Client: The target is a condensation domain-containing protein from Actinomycetota: MLSAVPDSEPDSAARMWHVTLTVEGAPVSASAIREALERLSDEHPFLLAGRYAPTRAEVRYWDEALDASTAMSLAARLWDEHRVSAGLPDWQVVGVEVIDQGNFHRRGRTAHGQLGLVAAGRILPF

The starting minibinder is: SPKFESEYDREIFERIKRNLEKMYKKVEKKGASKKLKEKLEKMLKNPENLEDFWKVFKEMKRFLSQ

A model of the two together, with the target as the first chain:
């Protein structure tokens, strides 16, 4: 019974959340953090963008959760859960923003730089 | 919806699709059955929204975690 369950039930109330996660810590080289974020992106297909500096990173991704509290809890654990597999530095979460899909699209229709974020949507320095 | 927002959504979906296709190659390498591969390929070909992508992701993730 260790096989995948072919009829896994989707949560009918679950929503998609746009997450912005900000982490900070001891300095690492630009190439080290860039390569770690590229590996994180390989492990998380819904990661849209990563930005980095020697002591700070910001990642944006979609996640699924029943409510905002759950989405925030999942976001707070993301960095540590991928730390070894992606080779991420041992940095601390200093910011989390979650917004559901509907409100994200509403925000994007304002004069924010949303198109700039999409155009640059790769792993790049700040 | 405005053309402007359609281009944003299209680029996002194309990025997620490419990432999931990369993940699908891992599923093939691990030896997924022909039935599972055909199901996943069909799901990846014509997703209509983010939730469609999430469903295929969860199925691949569950297989790869075996």
């Amino acid at each position: 019974m260790l096989s995948a369950v072919p009829d896994s039930e989707p949560d009918s109330a679950a929503r998609m959340w746009h997450v912005t996660l900000t982490v900070e810590g001891a300095p690492v080289s630009a190439s080290a953090i860039r390569e770690a974020l590229e590996r994180l992106s390989d492990e998380h297909p819904f990661l849209l963008a990563g930005r980095y500096a020697p002591t700070r990173a910001e990642v944006r991704y979609w996640d699924e959760a029943l409510d905002a509290s759950t989405a925030m809890s999942l976001a707070a654990r993301l960095w540590d859960e991928h730390r070894v597999s992606a080779g991420l530095p041992d940095w601390q979460v200093v910011g989390v923003e979650v917004i559901d899909q509907g409100n994200f699209h509403r925000r994007g229709r304002t004069a924010h730089g949303q198109l700039g974020l999409v155009a640059a949507g790769r792993i790049l320095p700040f | 919806s405005p053309k402007f927002e359609s281009e944003y959504d299209r680029e996002i979906f194309e990025r997620i699709k490419r990432n999931l296709e990369k993940m699908y190659k891992k599923v093939e390498k691990k030896g997924a059955s022909k039935k599972l591969k055909e199901k996943l390929e069909k799901m990846l070909k014509n997703p209509e929204n983010l939730e469609d992508f999430w469903k295929v992701f969860k199925e691949m993730k569950r297989f790869l975690s075996q």

Consultant: Every structure and outcome here is a prediction, with no binding measurements behind it.

Client: What happens with Arg15Tyr, Glu51Lys, Phe53Leu and Phe57Ile in the binder?

Consultant: Predicted binding is stronger, and all four edits carry forward. In helix 1, Tyr15 gives up arginine's backbone hydrogen bonds and lies against target Ala120 and Gly121. In helix 3, Lys51 trades a hydrogen bond to target Gln101 for bonds to the Ser12 and Ala14 backbone and a salt bridge with Glu64. Leu53 and Ile57 keep contact with target Phe46. The charge reversal may help, but no edit is isolated.

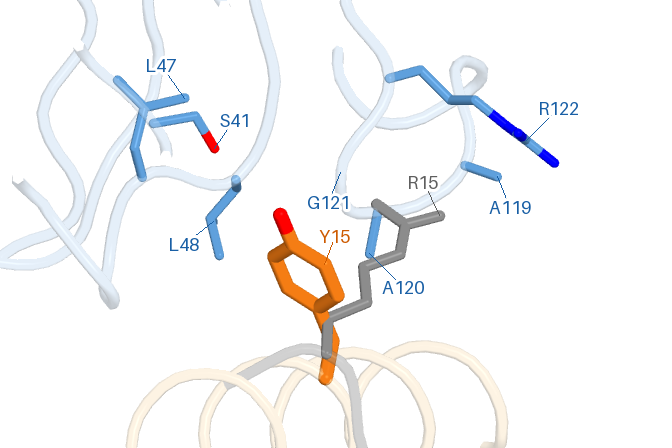
Arg15Tyr near target Ala120 and Gly121, with the old side chain gray, the new one orange and target residues blue. Only one of the repeated predictions is pictured each time, with dashes for its possible hydrogen bonds; the text goes by what most predictions agree on, which may be fewer bonds.

Client: How does Tyr8Arg fare on that design?

Consultant: It comes out far behind in the prediction. Tyr8 rests against target Phe104, whereas the variant cannot be placed reliably. Positive charge may be unwelcome near target Arg60.

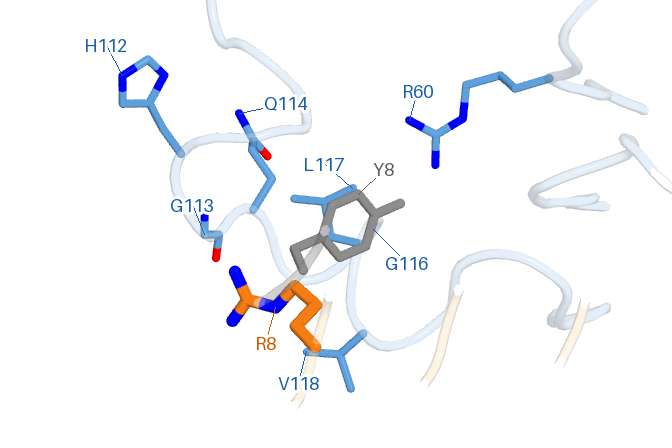
Tyr8Arg with target Arg60 and Val118.

Client: And Glu5Asp, Ile16Leu, Lys51Leu and Leu53Ser?

Consultant: Predicted binding is much weaker, with no dependable bound arrangement. Leucine cannot make Lys51's polar bonds, and serine offers target Phe46 little hydrophobic surface. Glu5's salt bridge with target Arg109 and Ile16's packing could also suffer, so the cause stays open.

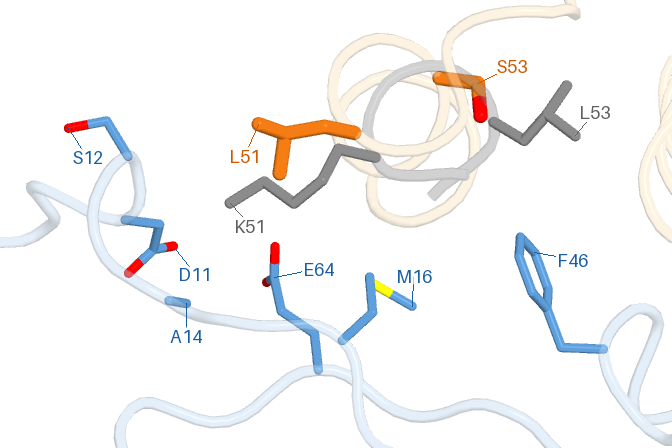
Lys51Leu and Leu53Ser laid onto the earlier pose, near target Met16, Phe46 and Glu64.

Client: What about Glu5Asp, Tyr8His, Tyr15Glu and Leu50Met?

Consultant: This variant falls far behind the best design so far in the prediction, and its placement is uncertain. The replaced residues touch target Arg109, Phe104, Ala120, Gly121 and Trp62. Charged glutamate may be a poor substitute for Tyr15's ring, though any of the edits could contribute.

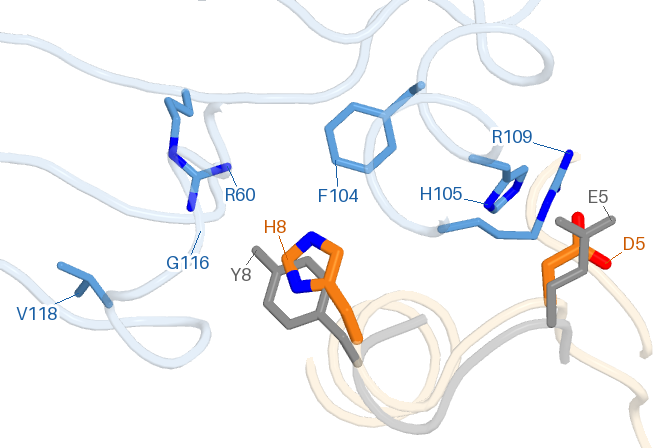
Tyr8His and Glu5Asp laid onto the earlier pose, near target Phe104 and Arg109.

Client: How do Leu50His, Lys51Glu, Arg62Glu and Ser65Thr compare?

Consultant: Predicted binding is far weaker, and the new contacts cannot be trusted. Arg62 and Ser65 only graze target Leu2, so likelier causes are losing Leu50's hydrophobic contact with target Trp62 and putting an acid beside target Glu64.

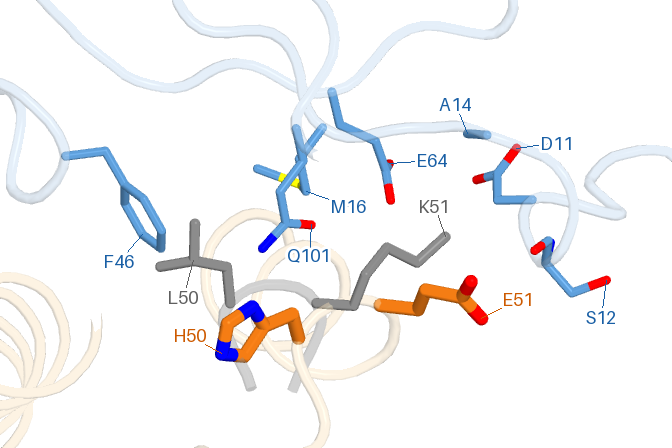
Leu50His and Lys51Glu laid onto the earlier pose, near target Met16 and Glu64.

Client: What do Tyr8Asp and Pro47Ala do?

Consultant: The pair comes out ahead in the prediction and joins the best design so far. Asp8 gives up tyrosine's contact with target Phe104, and loop position 47 has no lasting target contact either way. Binder Tyr15 shifts from target Ala120 to Leu48, which binder Ile12 leaves. These contacts don't explain the gain, and neither edit can take sole credit.

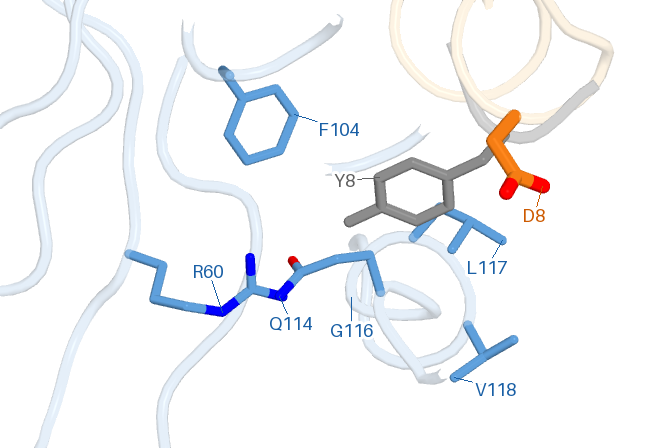
Tyr8Asp with target Arg60 and Phe104.

Client: And Ile16Leu with Leu53Tyr?

Consultant: Predicted binding becomes much weaker, with no reliable fit to the target. Ile16 and Leu53 both press against target Phe46, and Ile16 also meets target Leu48. Different branching or a bulkier ring may disturb that packing.

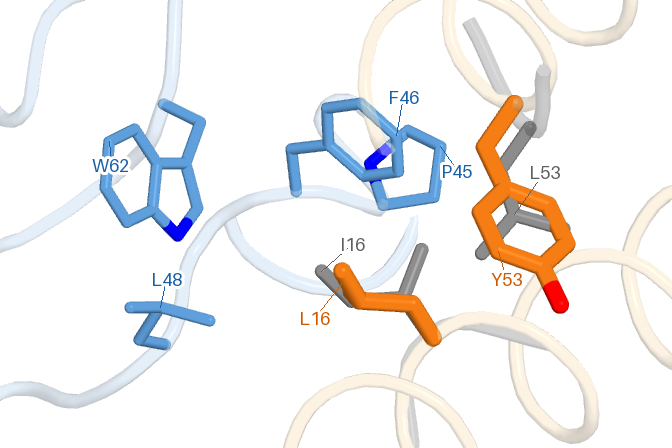
Ile16Leu and Leu53Tyr around target Phe46 and Leu48.

Client: What does Lys61Leu do alone?

Consultant: It lands far behind in the prediction. Lys61, in helix 3, only brushes target Glu43, and leucine makes no lasting contact. Binder Asp9 also loses its packing against target His105. Lost charge attraction might matter, but these small changes don't account for so large a drop.

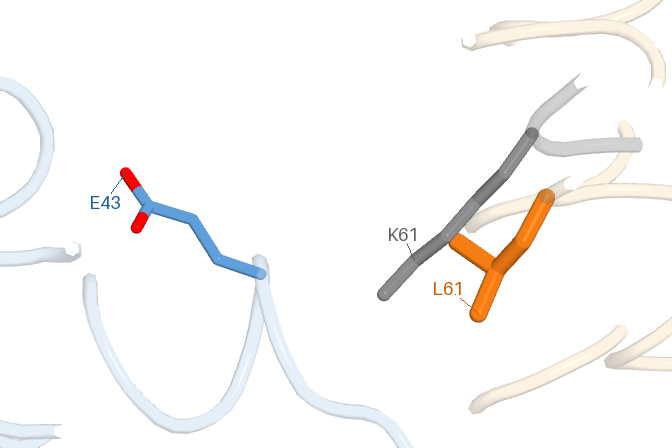
Lys61Leu beside target Glu43.

Client: How about Trp54Arg?

Consultant: Predicted binding is far weaker. From helix 3, Trp54 spans target Met16, Phe46, Asp63 and Glu64, and hydrogen-bonds to Glu64. Arginine forms salt bridges with both acids but leaves Met16 and Phe46, while binder Ile16, Leu20 and Lys51 each lose a packing contact. Charge pairing apparently cannot replace the broad ring.

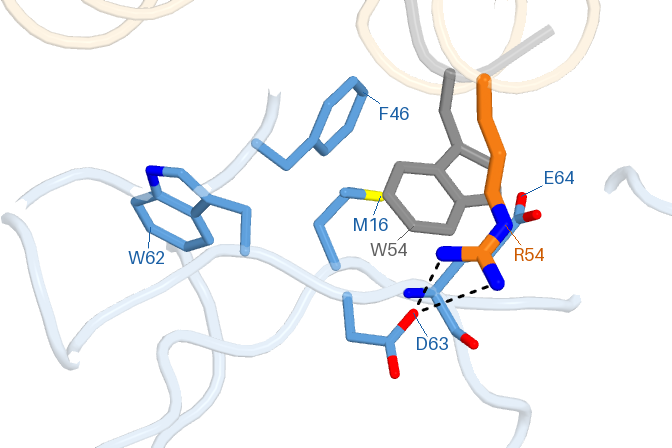
Trp54Arg among target Met16, Phe46, Asp63 and Glu64.

Client: And Leu20Thr?

Consultant: The prediction puts it far behind. Leu20, in helix 1, sits against target Pro45 and Phe46, which threonine scarcely reaches. The shorter, more polar side chain probably leaves this hydrophobic patch poorly covered, even though binder Leu50 gains contact with Phe46.

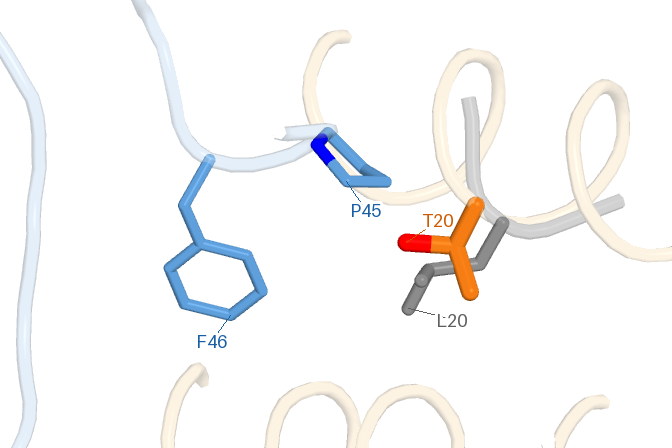
Leu20Thr beside target Pro45 and Phe46.

Client: What comes of Asp8Gly?

Consultant: Predicted binding is about the same, so Asp8 stays. Neither residue holds a target contact, which suggests that the acid itself is not needed here.

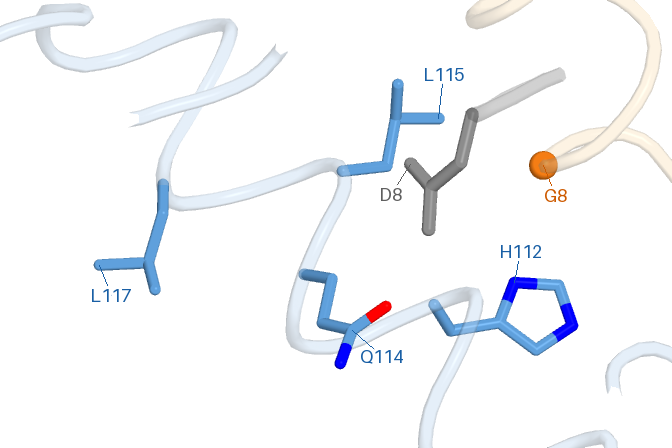
Asp8Gly with target Gln114 and Leu117.

Client: What about Asp9Gln, Lys51Val, Trp54His and Lys61Leu?

Consultant: Together they make predicted binding much weaker. Gln9 still touches target His105 but loses the hydrogen bond. Val51 keeps target Met16 but loses the bond to the Ala14 backbone. His54 retains most of tryptophan's contacts, except target Asp63. Lys61Leu is already very costly alone, so the others' share is unclear.

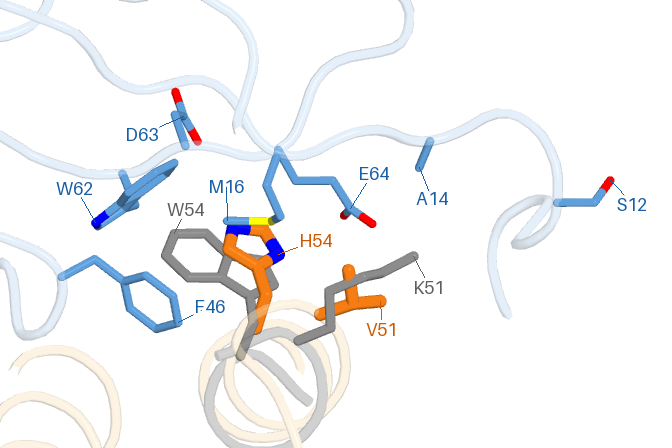
Trp54His and Lys51Val near target Ala14, Met16 and Glu64.

Client: And Ile16Trp, Leu20Arg, Lys51Val and Trp54Arg?

Consultant: That variant comes out far behind in the prediction, without a trustworthy bound position. Three of the replaced residues contact target Phe46, and two of them become charged. That plausibly disrupts the hydrophobic cluster, consistent with Trp54Arg alone.

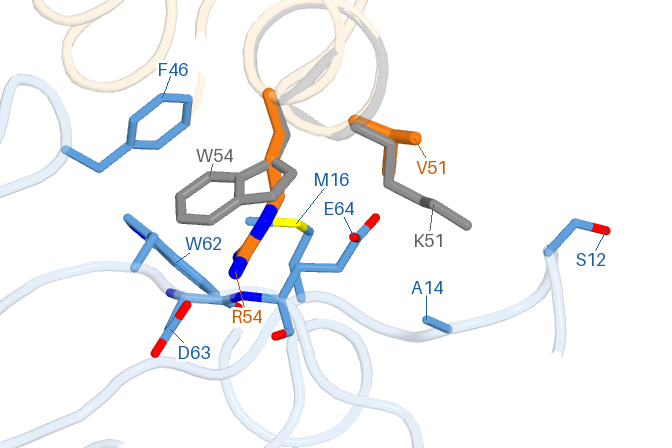
Trp54Arg and Lys51Val laid onto the earlier pose, near target Met16, Phe46 and Glu64.

Client: How does Ile57Phe fare?

Consultant: Predicted binding is stronger, making this the best design so far. The edit restores the starting residue. Both side chains lie against target Pro45 and Phe46, but the aromatic ring may fit those rings better in this setting. The gain comes despite binder Met23 losing contact with Pro45.

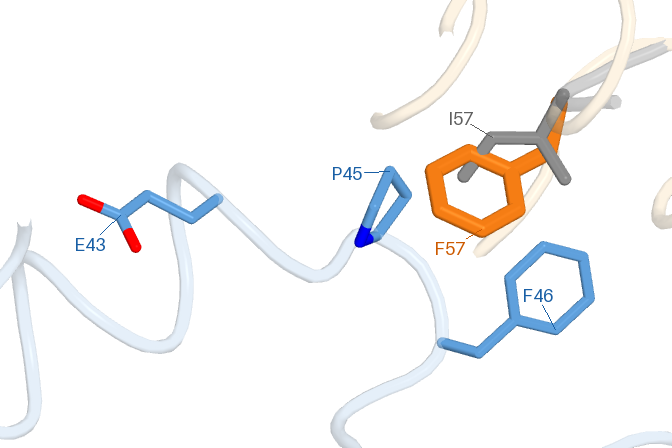
Ile57Phe beside target Pro45 and Phe46.

Client: What happens with Glu5Lys, Tyr15Phe, Lys55Asn and Phe57Asp?

Consultant: The variant comes out roughly level in the prediction and is not kept. Lys5 loses glutamate's hydrogen bond to target His105, and Asn55 loses a faint contact with target Glu9. Phe15 adds target Leu48, while binder Ile12 and Met23 gain target Phe104 and Pro45, respectively. Asp57 still touches Pro45 and Phe46. Gains may offset losses, but a ring at 57 is evidently dispensable in this combination.

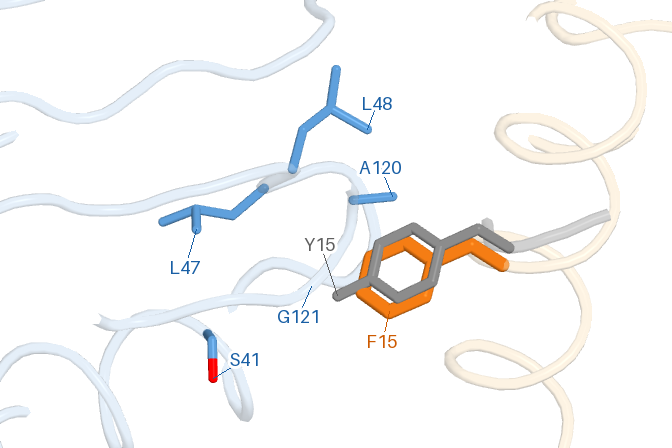
Tyr15Phe near target Leu48, Ala120 and Gly121.

Client: And Lys55Ile?

Consultant: Predicted binding is essentially unchanged, and Lys55 stays. This helix 3 lysine only skims target Glu9, and isoleucine makes no lasting contact, so the position seems peripheral.

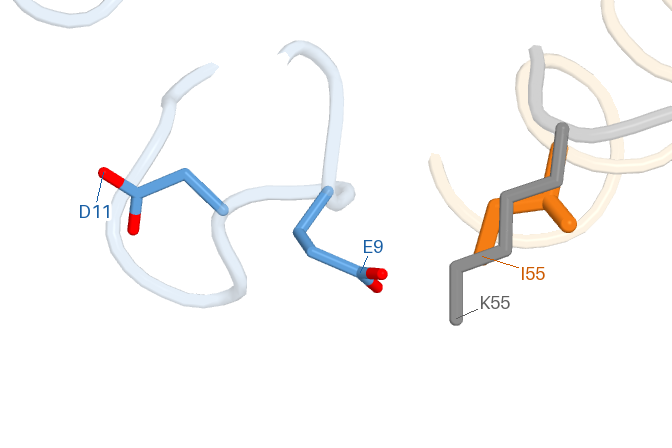
Lys55Ile near target Glu9 and Asp11.

Client: Which design is best overall?

Consultant: The one carrying Tyr8Asp, Arg15Tyr, Pro47Ala, Glu51Lys and Phe53Leu, with Phe57 restored. Its predicted binding is far stronger than the starting design's, and its interface is modelled with confidence.

Its sequence is: SPKFESEDDREIFEYIKRNLEKMYKKVEKKGASKKLKEKLEKMLKNAENLKDLWKVFKEMKRFLSQ

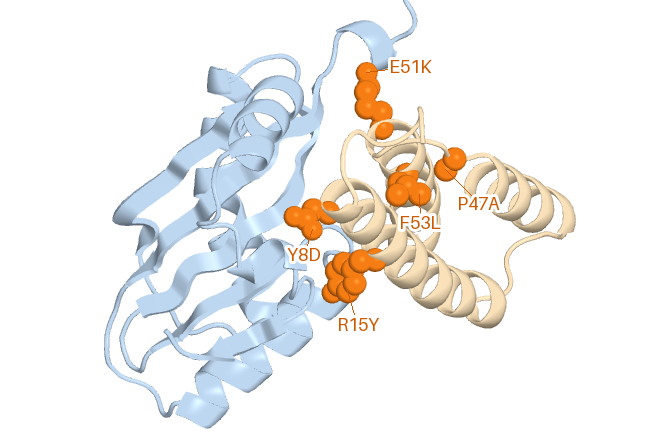
The whole final complex, with the target pale blue, the binder pale orange and side chains that differ from the start as orange spheres.

Client: What does this target want from a binder?

Consultant: The predictions favor hydrophobic cover over target Pro45, Phe46 and Leu48, supplied by binder Ile16, Leu20, Leu53, Trp54 and Phe57. Single edits support tryptophan over arginine at 54, leucine over threonine at 20, and phenylalanine over isoleucine at 57.

Around that core, with less direct evidence, they favor an aromatic residue at 15 against target Gly121, leucine at 50 against target Trp62, and lysine at 51 bonding to the target backbone. Binder Asn19 adds a hydrogen bond to the target Pro45 backbone, while binder Glu5 and Asp9 bond to target His105.

On the binder, the predictions also favor keeping Lys61 and avoiding arginine at 8 or 54 and a short polar residue at 20. Position 8 tolerates aspartate or glycine, and position 55 tolerates lysine or isoleucine.